Target, the L-amino acid N-acyltransferase YncA from Amnibacterium: MPFELRDAGPEDAPALADIHLRARAAAGDAFPPPAHADEELLPHLLQDVLPVAEVRLLLRDGVPVGYATLEGDLLADLYVAPDEQGSGAGTVLLDDAKARRPEGLRLWVFESNCAARGFYERRGFVVVGGTDGDNDEGAPDLLMRWPGADR

Starting design, a 93-residue minibinder: SDPDAYARDLVRLGRELLISFKKMREQAPDPDDPELRAFEEEMERRAEELVERIKRLKTPREKKQAVLEAFREFAEARRKFAKSKGFKIPRFR

Co-folded model of the target and the binder:
């Protein structure tokens, strides 16, 4: 079945949280220990993300399988349910984000997350900075940039 | 679509907002700050007013618009208050 994309609203927040937590858990040591308790994610999505960011929900056969969050030119979230990793879902979400931001995108990725770094590098992102742990998790991360569509 | 389901979701969302304030508050330097308590009480009152307003609206479109507008206003008020007190809003990665 083909993927469907739509904007997420507050009613989707439980599905977003479920995707996020399952994707993170499946990735194991690619992520540092979480900085916040799992139950804090749902209120965070409702209060701090959905009201002010563009959130896109990816569905397959009506089932939520991934989502991405844009805050200006920052791709703040891109998560895919474990069962759909390797299915092209991440590429669909990233291509949608690029289409919505043809002038370019930025993102943060943990240094330890080699799979995500490779995914973005193959799709036109380059490392342009990073921190030694100036983030909630206290772990090294990289700032990556996609310079935009052909100009 | 279902007006009663939408109202139930609004009550649940109001409660979730209160929970989130409690969690952020527990991470703050002074969880007993009277200004913090006053802010939480004000946001609780606004959430209750929103629920009552939603009940009086006639269409699902009007109810959805009111919810979205209120969430934006709540998010803005929360961010402004957190900045004024030096509170950190969590980032989930």
């Amino acid at each position: 079945m083909p993927f469907e994309l739509r904007d997420a609203g507050p009613e989707d927040a439980p599905a977003l949280a479920d995707i996020h937590l399952r994707a993170r858990a499946a990735a194991g040591d690619a992520f540092p220990p979480p900085a916040h308790a799992d139950e804090e994610l749902l209120p965070h999505l409702l209060q701090d993300v959905l009201p002010v960011a563009e959130v896109r929900l990816l569905l397959r056969d009506g089932v939520p399988v991934g989502y991405a969050t844009l805050e200006g030119d920052l791709l703040a979230d891109l998560y895919v349910a474990p069962d759909e990793q390797g299915s092209g879902a991440g590429t669909v979400l990233l291509d949608d984000a690029k289409a919505r931001r043809p002038e370019g995108l930025r993102l943060w990725v943990f240094e330890s997350n080699c799979a995500a770094r490779g995914f973005y590098e193959r799709r036109g992102f380059v490392v342009v900075g990073g921190t030694d742990g100036d983030n909630d998790e206290g772990a090294p991360d990289l700032l990556m940039r996609w310079p935009g569509a052909d100009r | 679509s279902d007006p009663d389901a939408y109202a139930r979701d609004l009550v649940r969302l109001g409660r979730e907002l209160l929970i989130s304030f409690k969690k952020m508050r527990e991470q703050a330097p002074d969880p007993d700050d009277p200004e913090l308590r006053a802010f939480e009480e004000e946001m609780e009152r606004r959430a209750e007013e929103l629920v009552e307003r939603i009940k009086r609206l006639k269409t699902p479109r009007e109810k959805k618009q009111a919810v979205l507008e209120a969430f934006r206003e709540f998010a803005e008020a929360r961010r402004k208050f957190a900045k004024s007190k030096g509170f950190k809003i969590p980032r989930f990665r």

The binder's second and fourth helices lie against the target around Leu46, Gln47 and Asp48, and its C-terminal tail reaches toward target His36, Phe110 and Asp141. Below, residues are the binder's unless marked as the target's. Structures and outcomes are computed, not measured: each comparison reflects how a structure prediction model scores the interface.

Design 1 changes Gln27 to Ala and Arg93 to Lys, and is inferior to the start by the score. No reliable pose emerges. Gln27 only grazes target Glu40, whereas Arg93 packs on target Phe110 and forms a salt bridge with target Asp141. Lysine keeps the charge but lacks the flat guanidinium group, which may matter here.

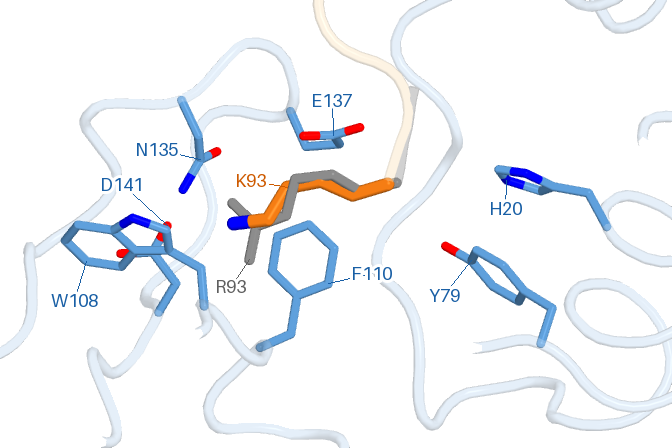
Arg93 to Lys near target Phe110 and Asp141, with the old side chain gray, the new one orange and target residues blue. These views use one predicted model apiece and draw its polar contacts as dashes; the text counts only contacts that most of the models share.

Design 2, Glu16 to Lys with Arg78 to Tyr, also scores as inferior, and its placement is uncertain. Glu16 has little contact with target Pro43, but Arg78 pairs with target Asp48, a salt bridge that tyrosine cannot make.

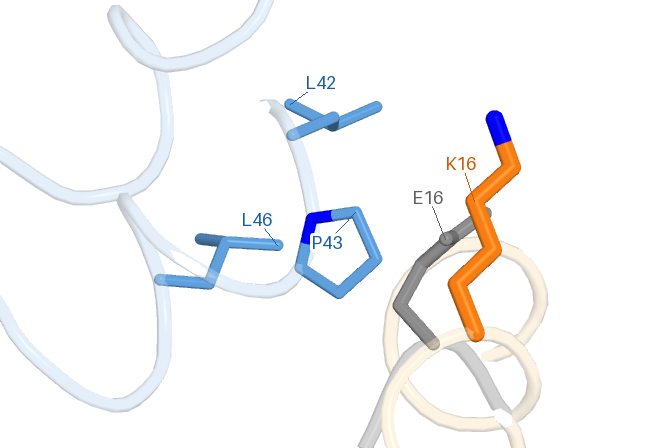
Glu16 to Lys beside target Leu42, Pro43 and Leu46.

Design 3 takes Glu16 to Ile and Ala75 to Gly, and is far superior by the score. Ile16 packs on target Glu39 and Pro43, while Gly75 gives up alanine's contact with target Pro51. Phe71 also gains target Pro43. A nonpolar side chain plausibly suits that proline ring, and glycine may let the helix settle closer, though their effects cannot be separated. This becomes the working design.

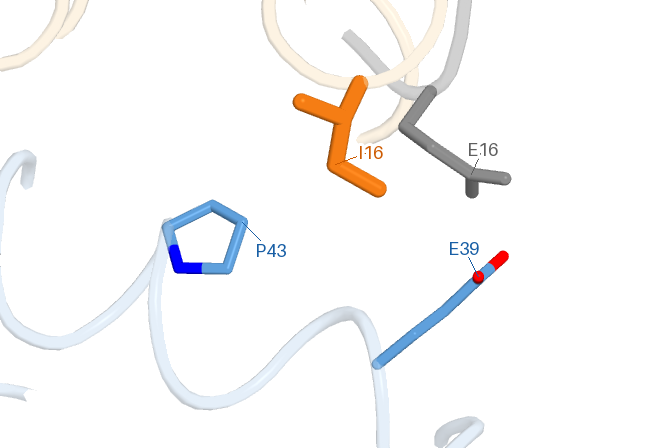
Glu16 to Ile by target Glu39 and Pro43, with the old binder laid onto the new pose.

Design 4, with Tyr6 to Met and Arg79 to Asn, is inferior to the working design. Met6 loses tyrosine's light contacts around target Leu42. Asn79 hydrogen-bonds to target Asp48, but arginine's salt bridge there and its packing on target Val52 disappear, perhaps for want of charge and reach.

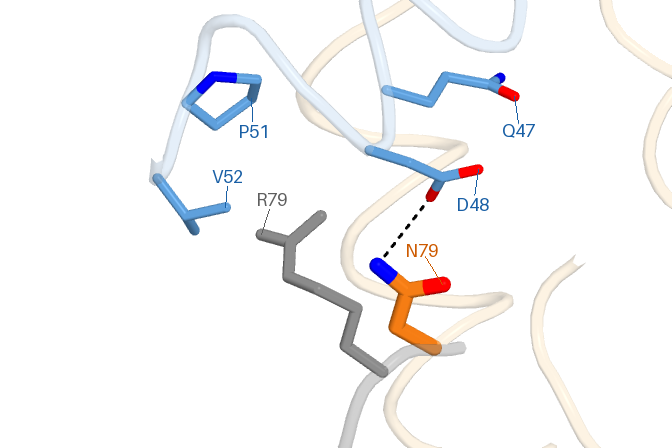
Arg79 to Asn among target Gln47, Asp48, Pro51 and Val52.

In design 5, Pro3 to Leu and Arg15 to Tyr leave the score about level. Leucine packs on target Pro14 as proline does. Tyr15 drops a salt bridge to target Glu39, which therefore seems dispensable. Neither substitution is kept.

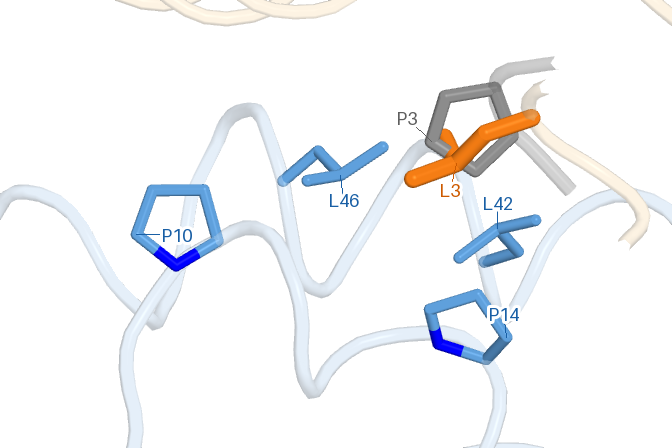
Pro3 to Leu near target Pro10 and Pro14.

Design 6 pairs Lys23 to Arg with Arg78 to Ile, and the result is far inferior. Arg23 retains the salt bridge to target Glu40 but loses a hydrogen bond to target His36. Ile78 only brushes target Gln47 and cannot pair with target Asp48. Either polar loss could contribute.

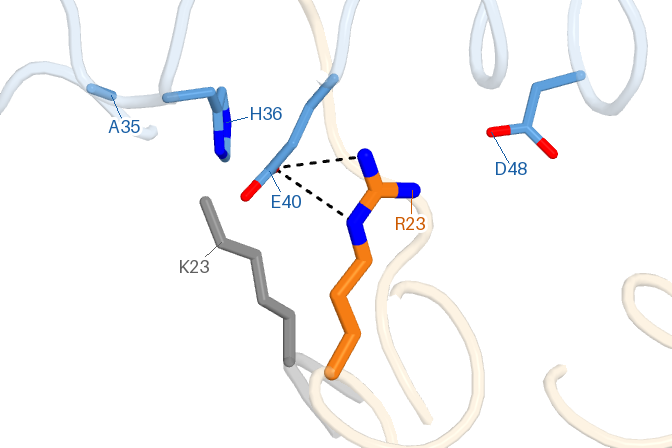
Lys23 to Arg beside target His36 and Glu40.

With Gln65 to Leu and Gly75 to Leu, design 7 is far inferior by the score. Leu65 loses a faint contact with target Glu11. Leu75 adds packing on target Leu46 and Gln47, but Leu68 leaves target Pro10 and Phe71 leaves target Pro43. The added bulk may disturb how the helix sits.

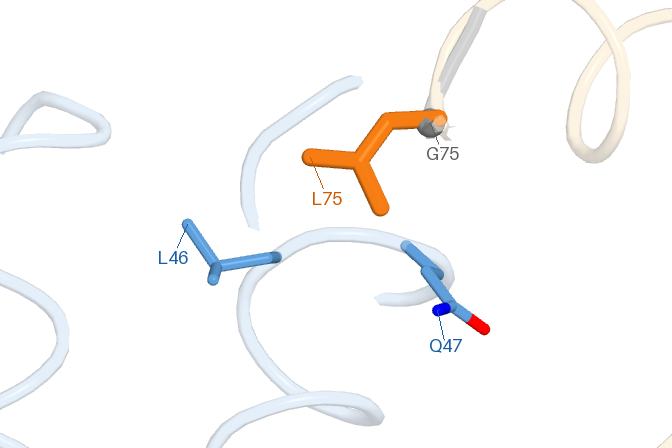
Gly75 to Leu against target Leu46 and Gln47, with the old binder superimposed on the new pose.

Design 8, Leu68 to Val with Phe92 to Leu, scores about the same as the working design and is set aside. The shorter Val68 loosens its contact with target Pro10 and Leu46. Leu92 covers the same target residues as phenylalanine, His36, Glu40, Leu41 and His44, suggesting that an aromatic ring is optional here.

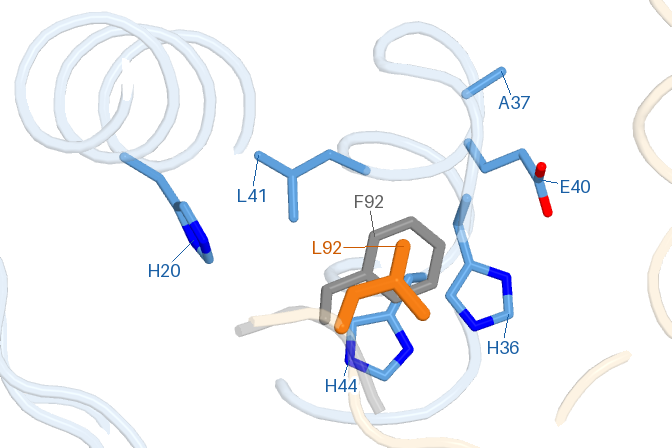
Phe92 to Leu among target His36, Glu40, Leu41 and His44.

Lys64 to Met and Arg93 to Leu make design 9 far inferior. Met64 loses a salt bridge to target Glu11. Leu93 still rests on target Phe110, but the salt bridge to target Asp141 and a backbone hydrogen bond to target Arg24 are gone. Nonpolar contact seems a poor exchange for these charged pairs.

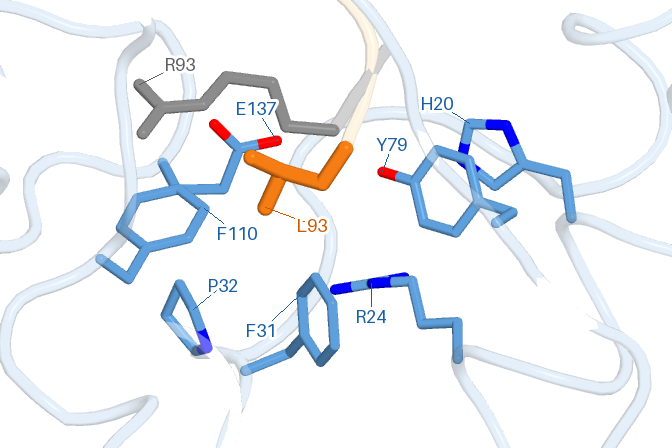
Arg93 to Leu near target Arg24, Phe110 and Glu137.

Design 10 combines Pro3 to Leu with Phe71 to Val, and the score marks it as far inferior. Leu3 slips off target Pro14. Val71 keeps target Leu46 and Gln47 but falls short of target Pro43. Since Leu3 is tolerated in design 5, the smaller side chain at 71 is the likelier cause.

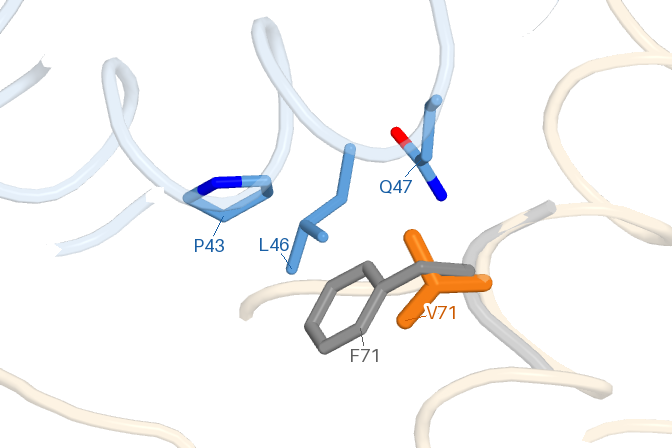
Phe71 to Val facing target Pro43, Leu46 and Gln47.

Design 11, Lys23 to Arg with Phe71 to Leu, is likewise far inferior. This time Arg23 preserves both of lysine's interactions, with target His36 and Glu40. Leu71 holds only target Leu46, again suggesting that this pose depends on the breadth of the phenyl ring.

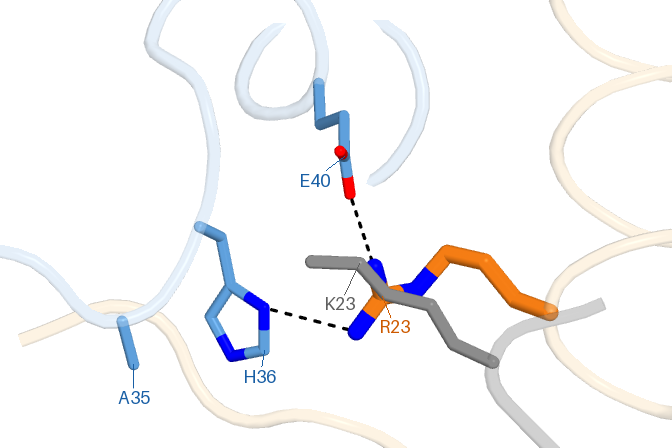
Lys23 to Arg near target Ala35, His36 and Glu40.

For design 12, Phe71 to Gln and Gly75 to Glu give a roughly unchanged score. The binder shifts, however. Gln71 leaves phenylalanine's patch, and Ile16 comes off target Pro43. Glu75 forms a salt bridge with target Arg106 while lying near the like charge of target Glu71. This different arrangement says little about what the earlier pose tolerates, and it is not carried forward.

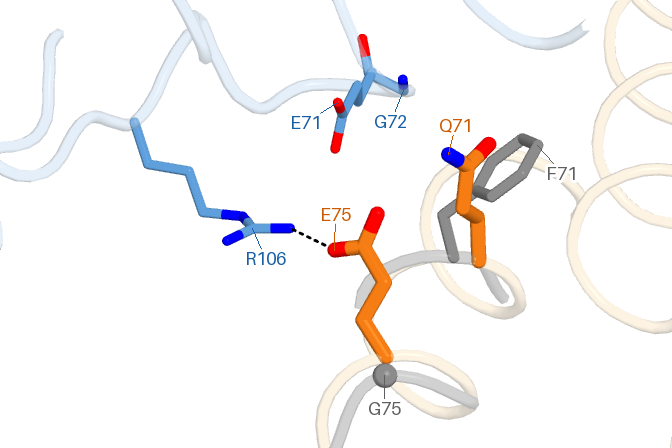
Phe71 to Gln and Gly75 to Glu by target Glu71, Gly72 and Arg106, with the old binder laid onto the new pose.

Design 13 changes Lys23 to Arg and Arg78 to Leu, and proves far inferior, with no dependable pose. Leucine cannot replace the salt bridge to target Asp48. Every replacement of Arg78 accompanies a setback, but so does every appearance of Arg23, and neither is tested alone.

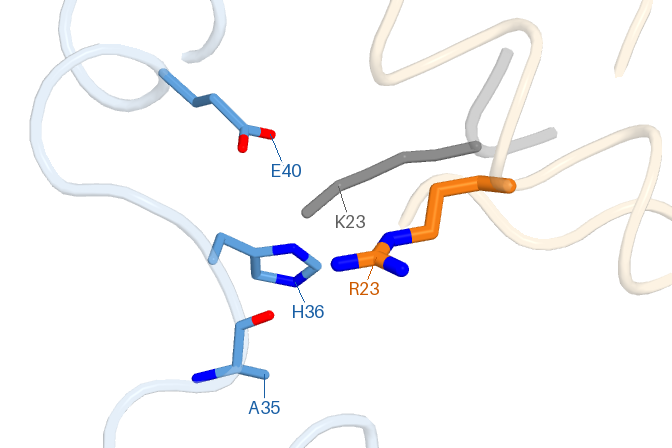
Lys23 to Arg by target His36 and Glu40, with the variant laid onto the earlier design's pose.

Design 14, Leu10 to Met with Glu76 to Leu, is superior by the score. Position 10 makes no lasting target contact before or after. Leu76 packs on target Pro51, where glutamate has no stable contact, and Arg79 trades its salt bridge with target Asp48 for a hydrogen bond to that residue's backbone. Covering the proline is a plausible explanation, though Met10 could act indirectly. Both substitutions enter the working design.

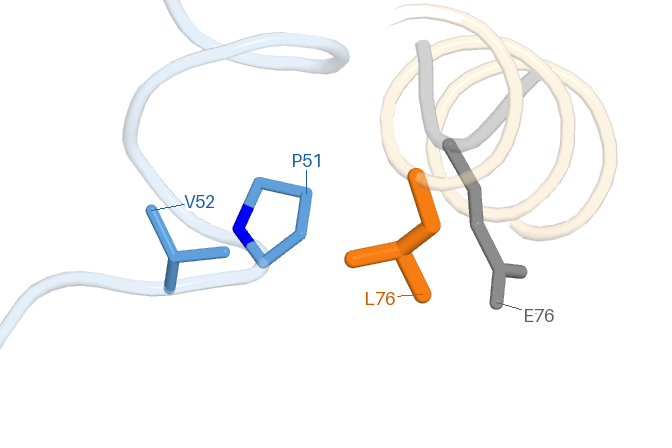
Glu76 to Leu beside target Pro51 and Val52.

Design 15 takes Tyr6 to Phe and Gly75 to Ala, and is far inferior to that working design. Without the hydroxyl, position 6 no longer packs on target Leu42. Ala75 presses on target Gln47, while Leu17 loses its backbone hydrogen bond to that residue. Even a methyl group may crowd this pose, although the tyrosine change could matter as much.

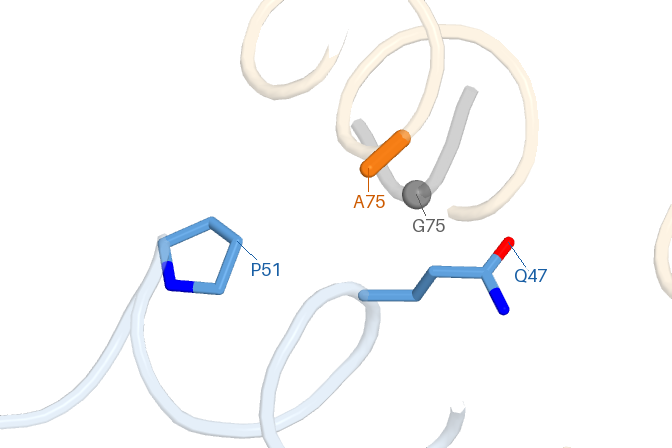
Gly75 to Ala near target Gln47 and Pro51.

Design 14 is the best overall, carrying Glu16 to Ile, Ala75 to Gly, Leu10 to Met and Glu76 to Leu. It is far superior to the start by the score, and its interface is predicted with confidence.

Final sequence: SDPDAYARDMVRLGRILLISFKKMREQAPDPDDPELRAFEEEMERRAEELVERIKRLKTPREKKQAVLEAFREFGLARRKFAKSKGFKIPRFR

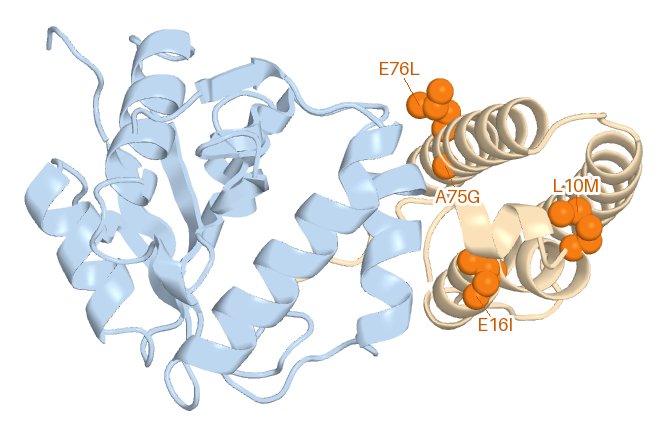
The final complex, with the target pale blue, the binder pale orange and side chains that differ from the start as orange spheres.

The predictions favor nonpolar cover for the target's prolines: Ile16 and the broad ring of Phe71 on target Pro43, and Leu76 on target Pro51. Around these they favor positive side chains facing acids, with Lys23 at target Glu40, Arg78 at target Asp48 and Arg93 at target Asp141. Tyr6 on target Leu42 and the long Arg79 by target Val52 appear worth keeping, while position 92 accepts phenylalanine or leucine.

In this pose, the predictions argue against adding bulk at Gly75, shrinking Phe71, removing the charge at 78 or replacing Arg93, even with lysine. Because every substitution is tested with a partner, these preferences remain inferences, firmest where several designs agree.